Designing a minibinder for an ASCH domain-containing protein

The target is an ASCH domain-containing protein from Pseudomonadota.

Target sequence: MRALSIRQPWCWLIVRPDLTDAARAAAIAAGTLKDIENRSWPTKVRGRVLIHASKGMTRAEYEAAQDPLWPVGGPTIELPPFDQLQRGGIVGVATIDGCVAPSDRTSPWHIEGQYGFHVVESKPLPFVACKEHSTFSKLRQRSPRSCGNCSNLESSHERDY

Starting binder sequence: MKELLLELKPTNEKNIYDIHAFNEETKEEYGAIGQVELNEFGDPSYDDVREIVKDFLKKKGIDFDPEKDKIFLFMDGKPVRRDPIDLD

The two are predicted to dock like this:
């Protein structure tokens, strides 16, 4: 399973480990779960992916995400404390069901001029610390030491980095 | 150094890119400083990018001030990610 690396606090906004099944369903209906990962290029990846929280986050980045105008035209959401955001590992799983071109932007989470990886059915997972570099082809060539820990969480393999 | 610009340039090997460094303030071109592989989302390993940049800065004797200096990663004139690269 491939892993998509996302910086905090944007990663938390997708995964929302604070929400239970009923509250999560209500948040999805209200548009308060982040459903777009913004990128300069499209992806052809579809299906279930692991969500990896990137290692780095600055105080300035965290404060920018608390801006009341962010997301553009979307709801204001209260972030957990800076020190409680998980980083440098797998935090969840989600489904990529599409890639939205800049001209087809409709979500308040979709930044103008960017491609949007449309993510749905997010689920928090127990945190697994791992590096964000995990190309499946590279891990196969590195057998027998390890296989993509971030993209193969279910196998419990550790990447030798 | 105010801004270090990293440009990914293709190689003969699929999904393998050279990292070329350029100082935006001084206009100094450093050339290729290392290589990374991009995954199917267009991401490199940012741990590898950090190590390549750290080794480059050490080799050149350049002090990096995390409060003042920024590192950005581009490909084809577009940012690979919006936020600057944090060395720690």
């Amino acid at each position: 399973m491939r892993a998509l690396s996302i910086r905090q606090p944007w990663c938390w906004l997708i995964v929302r480990p604070d929400l239970t099944d009923a509250a999560r369903a209500a948040a999805i209906a209200a548009g308060t779960l982040k459903d777009i990962e913004n990128r300069s290029w499209p992806t052809k990846v579809r299906g279930r992916v692991l969500i990896h929280a990137s290692k780095g986050m600055t105080r300035a980045e965290y404060e920018a995400a608390q801006d009341p105008l962010w997301p553009v035209g979307g709801p204001t959401i209260e972030l957990p404390p800076f020190d409680q955001l998980q980083r440098g590992g797998i935090v969840g799983v989600a489904t990529i069901d599409g890639c939205v071109a800049p001209s087809d932007r409709t979500s308040p989470w979709h930044i103008e001029g960017q491609y949007g990886f449309h993510v749905v059915e997010s689920k928090p997972l127990p945190f697994v610390a791992c590096k964000e570099h995990s190309t499946f082809s590279k891990l196969r060539q590195r057998s027998p030491r390890s296989c993509g820990n971030c993209s193969n969480l279910e196998s419990s393999h550790e990447r030798d980095y | 150094m105010k801004e270090l610009l990293l440009e990914l340039k293709p190689t003969n090997e699929k999904n393998i890119y050279d990292i070329h460094a350029f100082n935006e303030e001084t206009k100094e071109e450093y050339g290729a400083i290392g290589q990374v592989e991009l995954n199917e989302f267009g991401d490199p390993s940012y741990d590898d990018v950090r190590e390549i940049v750290k080794d480059f800065l050490k080799k050149k004797g350049i002090d990096f001030d995390p409060e003042k200096d920024k590192i950005f990663l581009f490909m084809d004139g577009k940012p690979v990610r919006r936020d600057p690269i944090d060395l720690d």

Every structure and outcome described here is a computational prediction, not a measurement.

What does N39Y+D47N do to the starting binder? It brings a large predicted loss. The binder's loop residue Asn39 only grazes target Thr135, and Asp47 in its first helix brushes target Lys131 and Glu132. After the substitutions, the binder cannot be placed reliably. Such faint contacts do not explain the loss, and neither substitution can be blamed alone.

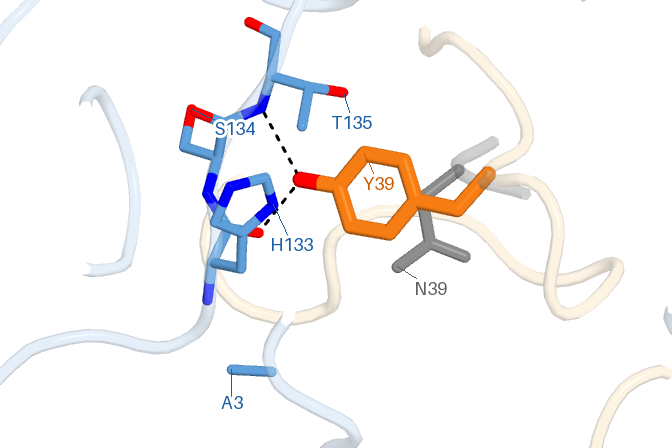
N39Y near target His133, Ser134 and Thr135, with the old side chain gray, the new one orange and target residues blue. Each close-up shows one of several predicted models, with close polar atoms joined by dashes; the discussion ignores those that don't recur across predictions.

How does the binder respond to F41A? It underperforms the starting design in silico by a wide margin. Its loop residue Phe41 nestles against target Leu4, Thr43, Val45, Ile96 and Phe117, whereas the alanine variant finds no dependable position. A methyl group probably leaves this mostly hydrophobic pocket unfilled.

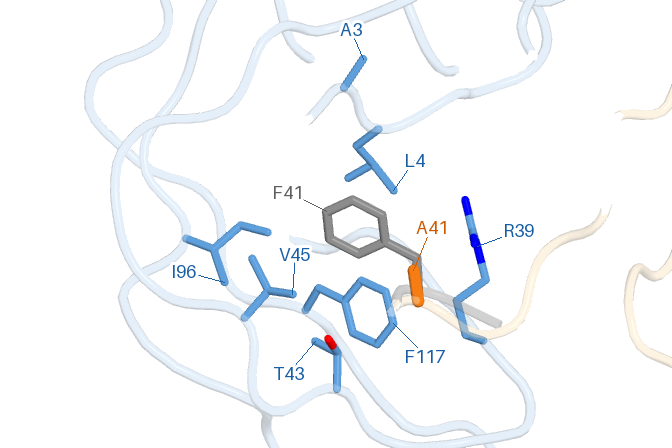
F41A laid onto the earlier pose, with target Leu4, Val45, Ile96 and Phe117.

What comes of S45D? The result is a predicted loss. Binder Ser45, in a loop, lightly touches target Glu132 and His133, and aspartate rests more fully against His133. Bringing a negative charge near Glu132 may cost more than that contact returns.

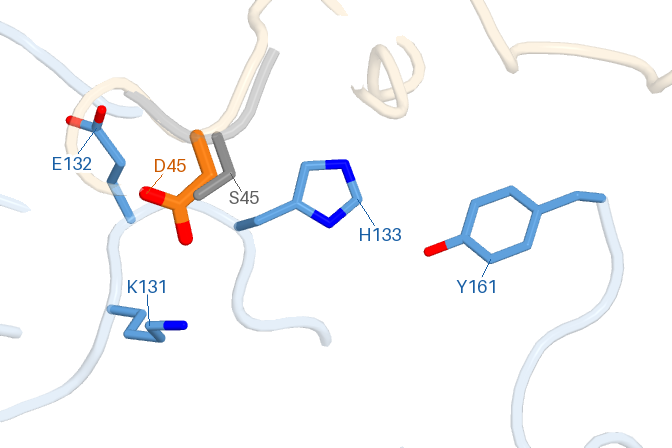
S45D beside target Lys131, Glu132 and His133.

How does F41L compare with the starting design? This round gives a large predicted loss. The phenylalanine's contacts in the target pocket give way to an uncertain placement of the whole binder. Since leucine is also hydrophobic, the pocket seems to need the size or flat shape of the ring as well.

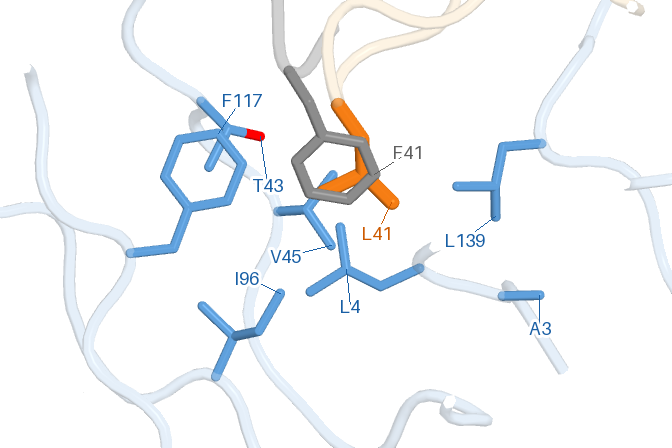
F41L with target Leu4, Val45, Ile96 and Phe117.

What happens with K78E? The variant underperforms heavily in silico. Binder Lys78 lies in a loop against target Ser40 and Trp41, but glutamate only skims them, and the binder shifts. A long, positive side chain plausibly suits the electron-rich tryptophan ring better than a carboxylate does.

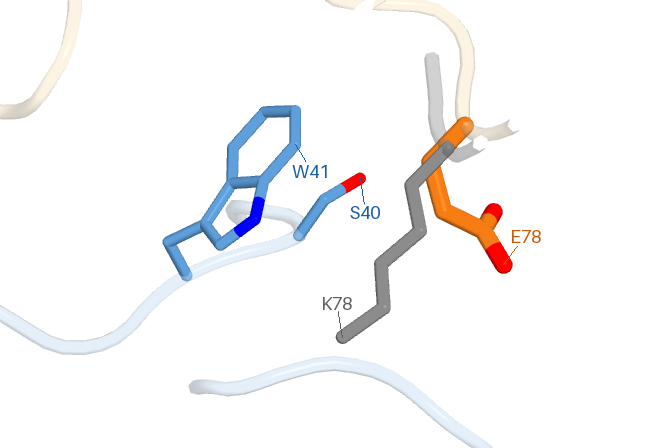
K78E next to target Ser40 and Trp41.

Where does E40D leave the design? It outperforms the start in silico and becomes the running best. Binder Glu40, in a loop, forms a salt bridge with target Arg2 and a backbone hydrogen bond to Thr43, and leans on Val45. Aspartate keeps both bonds but leans on Arg2 instead. As the binder shifts, its Phe41 also reaches Arg2, and its Ser45 hydrogen bonds to the backbone of target Glu132. The same charge on a shorter side chain may let the loop sit closer.

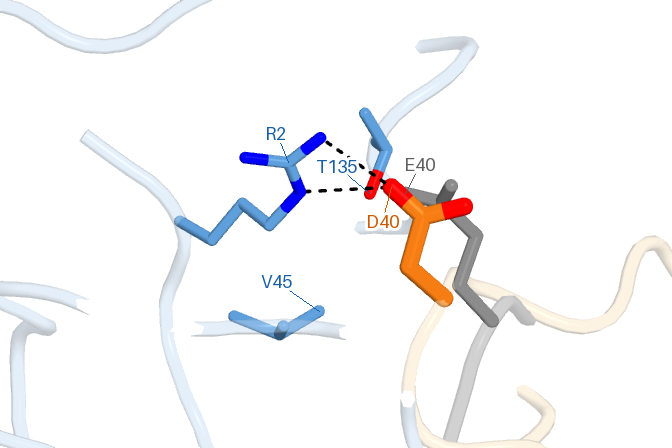
E40D with target Arg2, Val45 and Thr135.

With Asp40 carried forward, what does D43S+D55K do? A large predicted loss follows. The salt bridge from binder loop residue Asp43 to target Arg39 becomes a hydrogen bond from serine, and the binder docks differently. Position 55, in the binder's first helix, has no lasting target contact either way. The missing charge pair is a likely cause, though this round does not isolate it.

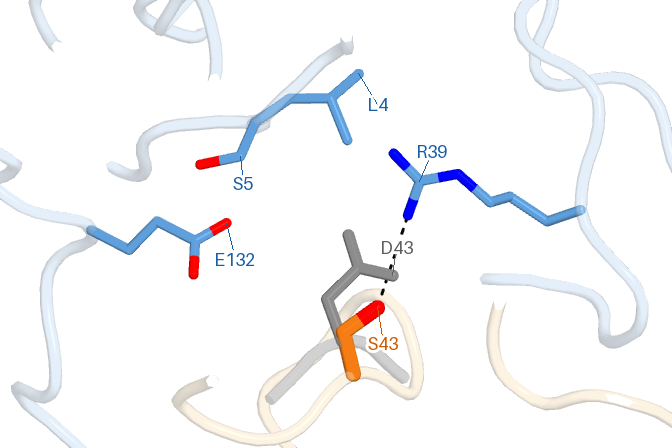
D43S with target Leu4, Ser5, Arg39 and Glu132.

How does F41R fare? In silico, it greatly underperforms the running best. Binder Phe41 touches both the pocket and target Arg2, while the arginine variant has no convincing placement. Burying a charge there is probably costly, and arginine, like alanine and leucine, lacks the aromatic ring.

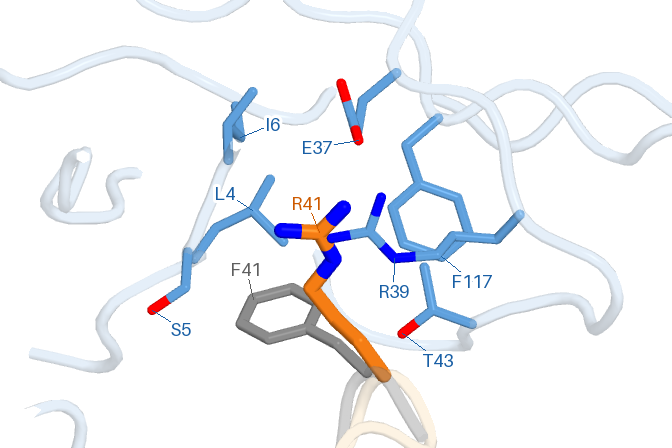
F41R laid onto the earlier pose, with target Leu4, Arg39, Thr43 and Phe117.

What is the effect of R82E? The prediction is essentially unchanged, and the substitution is not kept. Binder Arg82, in a loop, grazes target Ile111 and Gln114, while glutamate holds no consistent contact. The arginine seems to contribute little, although the binder also adopts a different pose, which clouds the comparison.

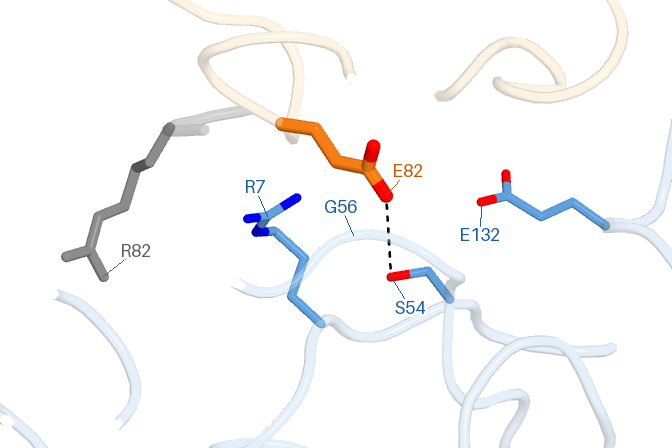
R82E with the old binder laid onto the new pose, showing target Arg7, Ser54, Gly56 and Glu132.

What does E37N bring? It brings a large predicted loss. Binder Glu37, on the fourth strand, just brushes target Ser134, and asparagine has no steady partner. The binder shifts, costing its Asp40 the backbone hydrogen bond to target Thr43, and its Phe41 the contacts with target Arg2 and Thr43. Glu37 may therefore matter indirectly, by helping to position the neighboring loop.

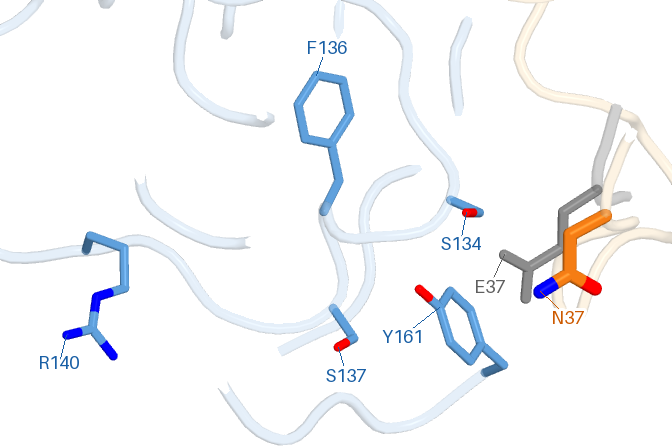
E37N with target Ser134, Phe136, Ser137 and Arg140.

How does K78R compare? It comes out about level in silico, so lysine stays. Like lysine, the arginine lies against target Trp41, and it turns the contact with target Ser40 into a hydrogen bond to that residue's backbone. However, the binder shifts and its Asp86 loses a salt bridge to target Arg7. These changes may offset each other.

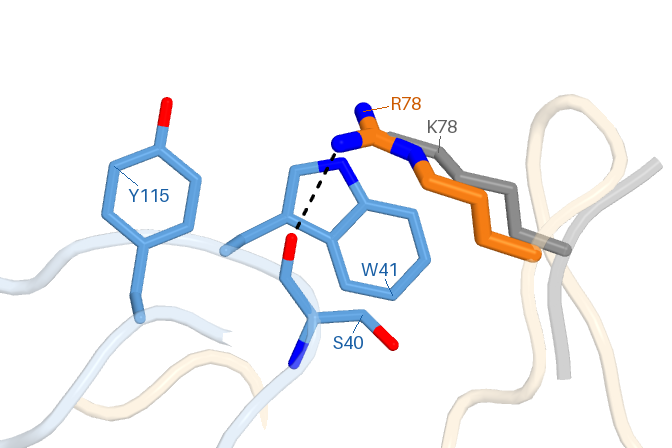
K78R with target Ser40, Trp41 and Tyr115.

What follows from Q35T? There is no appreciable predicted change, and the running best stands. Neither glutamine nor threonine at this site on the binder's fourth strand keeps a contact with the target, which probably explains the tolerance despite a shift in pose.

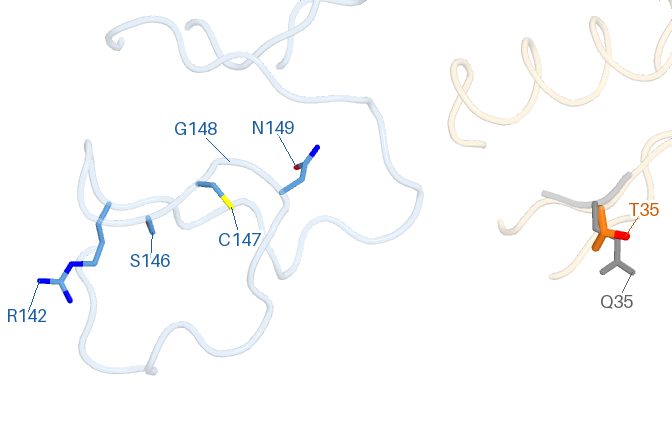
Q35T with target Arg142, Ser146 and Cys147.

How does the design respond to D86K? It underperforms sharply in silico. Binder Asp86, in a loop, pairs with target Arg7, whereas lysine finds no stable partner. The binder moves, and its Ser45 loses the hydrogen bond to the backbone of target Glu132. Reversing the charge likely removes an anchor and may add repulsion from Arg7.

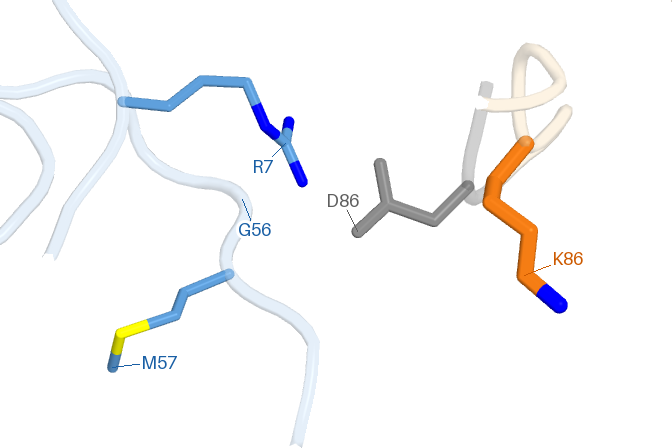
D86K with target Arg7, Gly56 and Met57.

What happens with R81E+R82N? The pair yields a predicted gain, and both substitutions join the running best. Binder Arg81 presses its positive charge against target Arg7, and glutamate keeps that contact without the repulsion. Next along the loop, Asn82 replaces arginine's faint contacts with a hydrogen bond to target Gln114, and the pose adjusts. Either change could help, and their contributions cannot be separated.

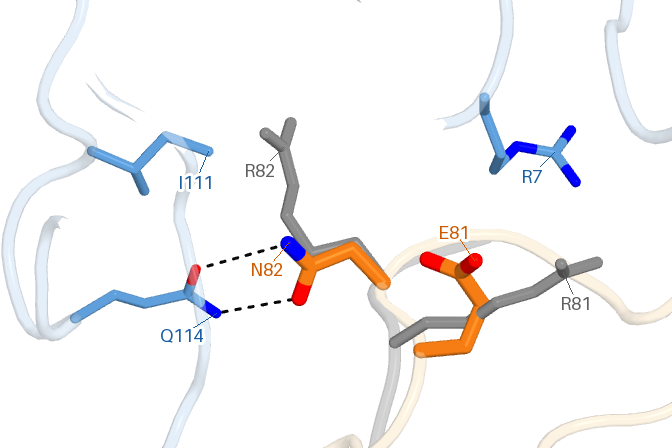
R81E+R82N with target Arg7, Ile111 and Gln114.

Where does P79N+N82S lead? It leads to a predicted loss and is set aside. Binder loop position 79 keeps its backbone hydrogen bond to target Ser40, but Ser82 does not hold the bond to target Gln114, and the binder shifts. The lost bond, the loss of proline's stiffness, or both may be responsible.

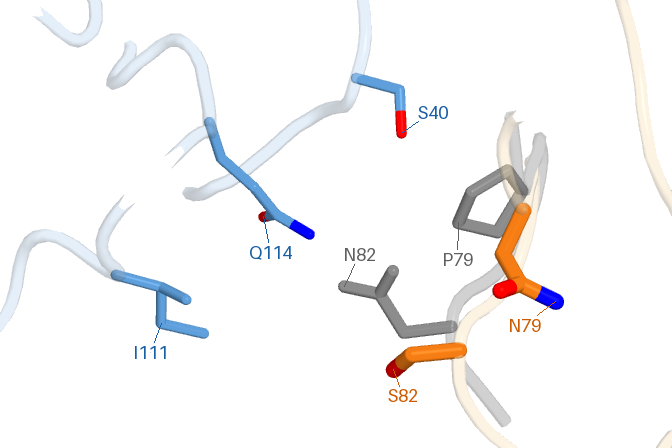
P79N+N82S with target Ser40, Ile111 and Gln114.

How does E13Q+E37I fare? It underperforms the running best in silico by a large margin. Binder loop position 13 has no regular target contact in either form. Binder Glu37 grazes target Thr135, a touch that isoleucine loses as the pose moves. These contacts explain little, though the earlier E37N result points toward position 37.

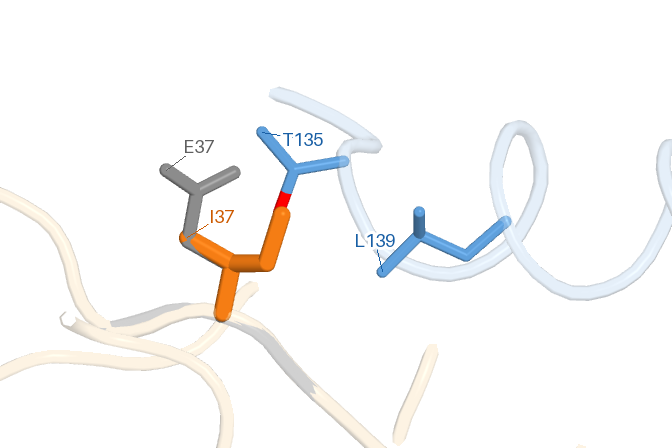
E37I with the old binder laid onto the new pose, showing target Thr135 and Leu139.

What does D83W do? It outperforms the running best in silico and is kept. Binder Asp83, in a loop, forms a salt bridge with target Arg7 but also sits against the like-charged target Glu61. Tryptophan gives up the salt bridge, lies against target Arg7, Trp10 and Glu61, and hydrogen bonds to Glu61. A broad, uncharged ring with a hydrogen bond donor appears to suit this patch of mixed charge.

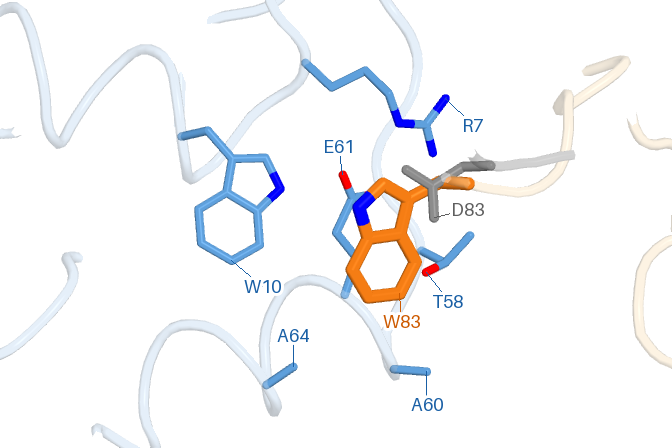
D83W with target Arg7, Trp10 and Glu61.

The best design overall carries E40D+R81E+R82N+D83W. It shows a large predicted gain over the start, and its interface is modelled with confidence.

Final binder sequence: MKELLLELKPTNEKNIYDIHAFNEETKEEYGAIGQVELNDFGDPSYDDVREIVKDFLKKKGIDFDPEKDKIFLFMDGKPVENWPIDLD

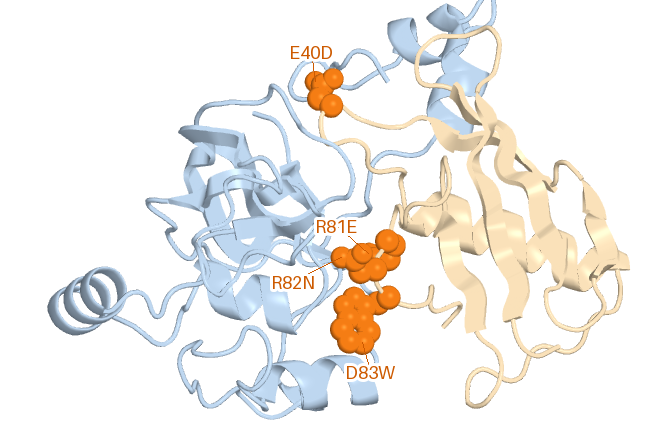
The final complex, with the target pale blue, the binder pale orange and side chains that differ from the start as orange spheres.

The predictions favor a binder that places an aromatic ring, Phe41, in the target pocket formed by Leu4, Thr43, Val45, Ile96 and Phe117. Short acidic side chains flank it, with binder Asp40 facing target Arg2 and binder Asp43 facing target Arg39. Binder Ser45 through Asp48 then run along target Lys131 through Ser134, with Asp47 also pairing with target Lys55. Binder Glu37 appears worth keeping despite its sparse contacts.

In a second patch, the predictions favor binder Met75, Val80 and a long positive side chain at 78 around target Trp41, with the backbone of binder Pro79 bonding to target Ser40. Target Arg7 is best met by binder Glu81, the broad ring of Trp83 and the acidic Asp86, while binder Asn82 offers target Gln114 a hydrogen bond. The support for Glu81 and Asn82 comes only from paired substitutions. On the binder, the predictions argue against alanine, leucine or arginine at 41, asparagine at 37, a negative charge at 45 or 78, and a positive charge at 86.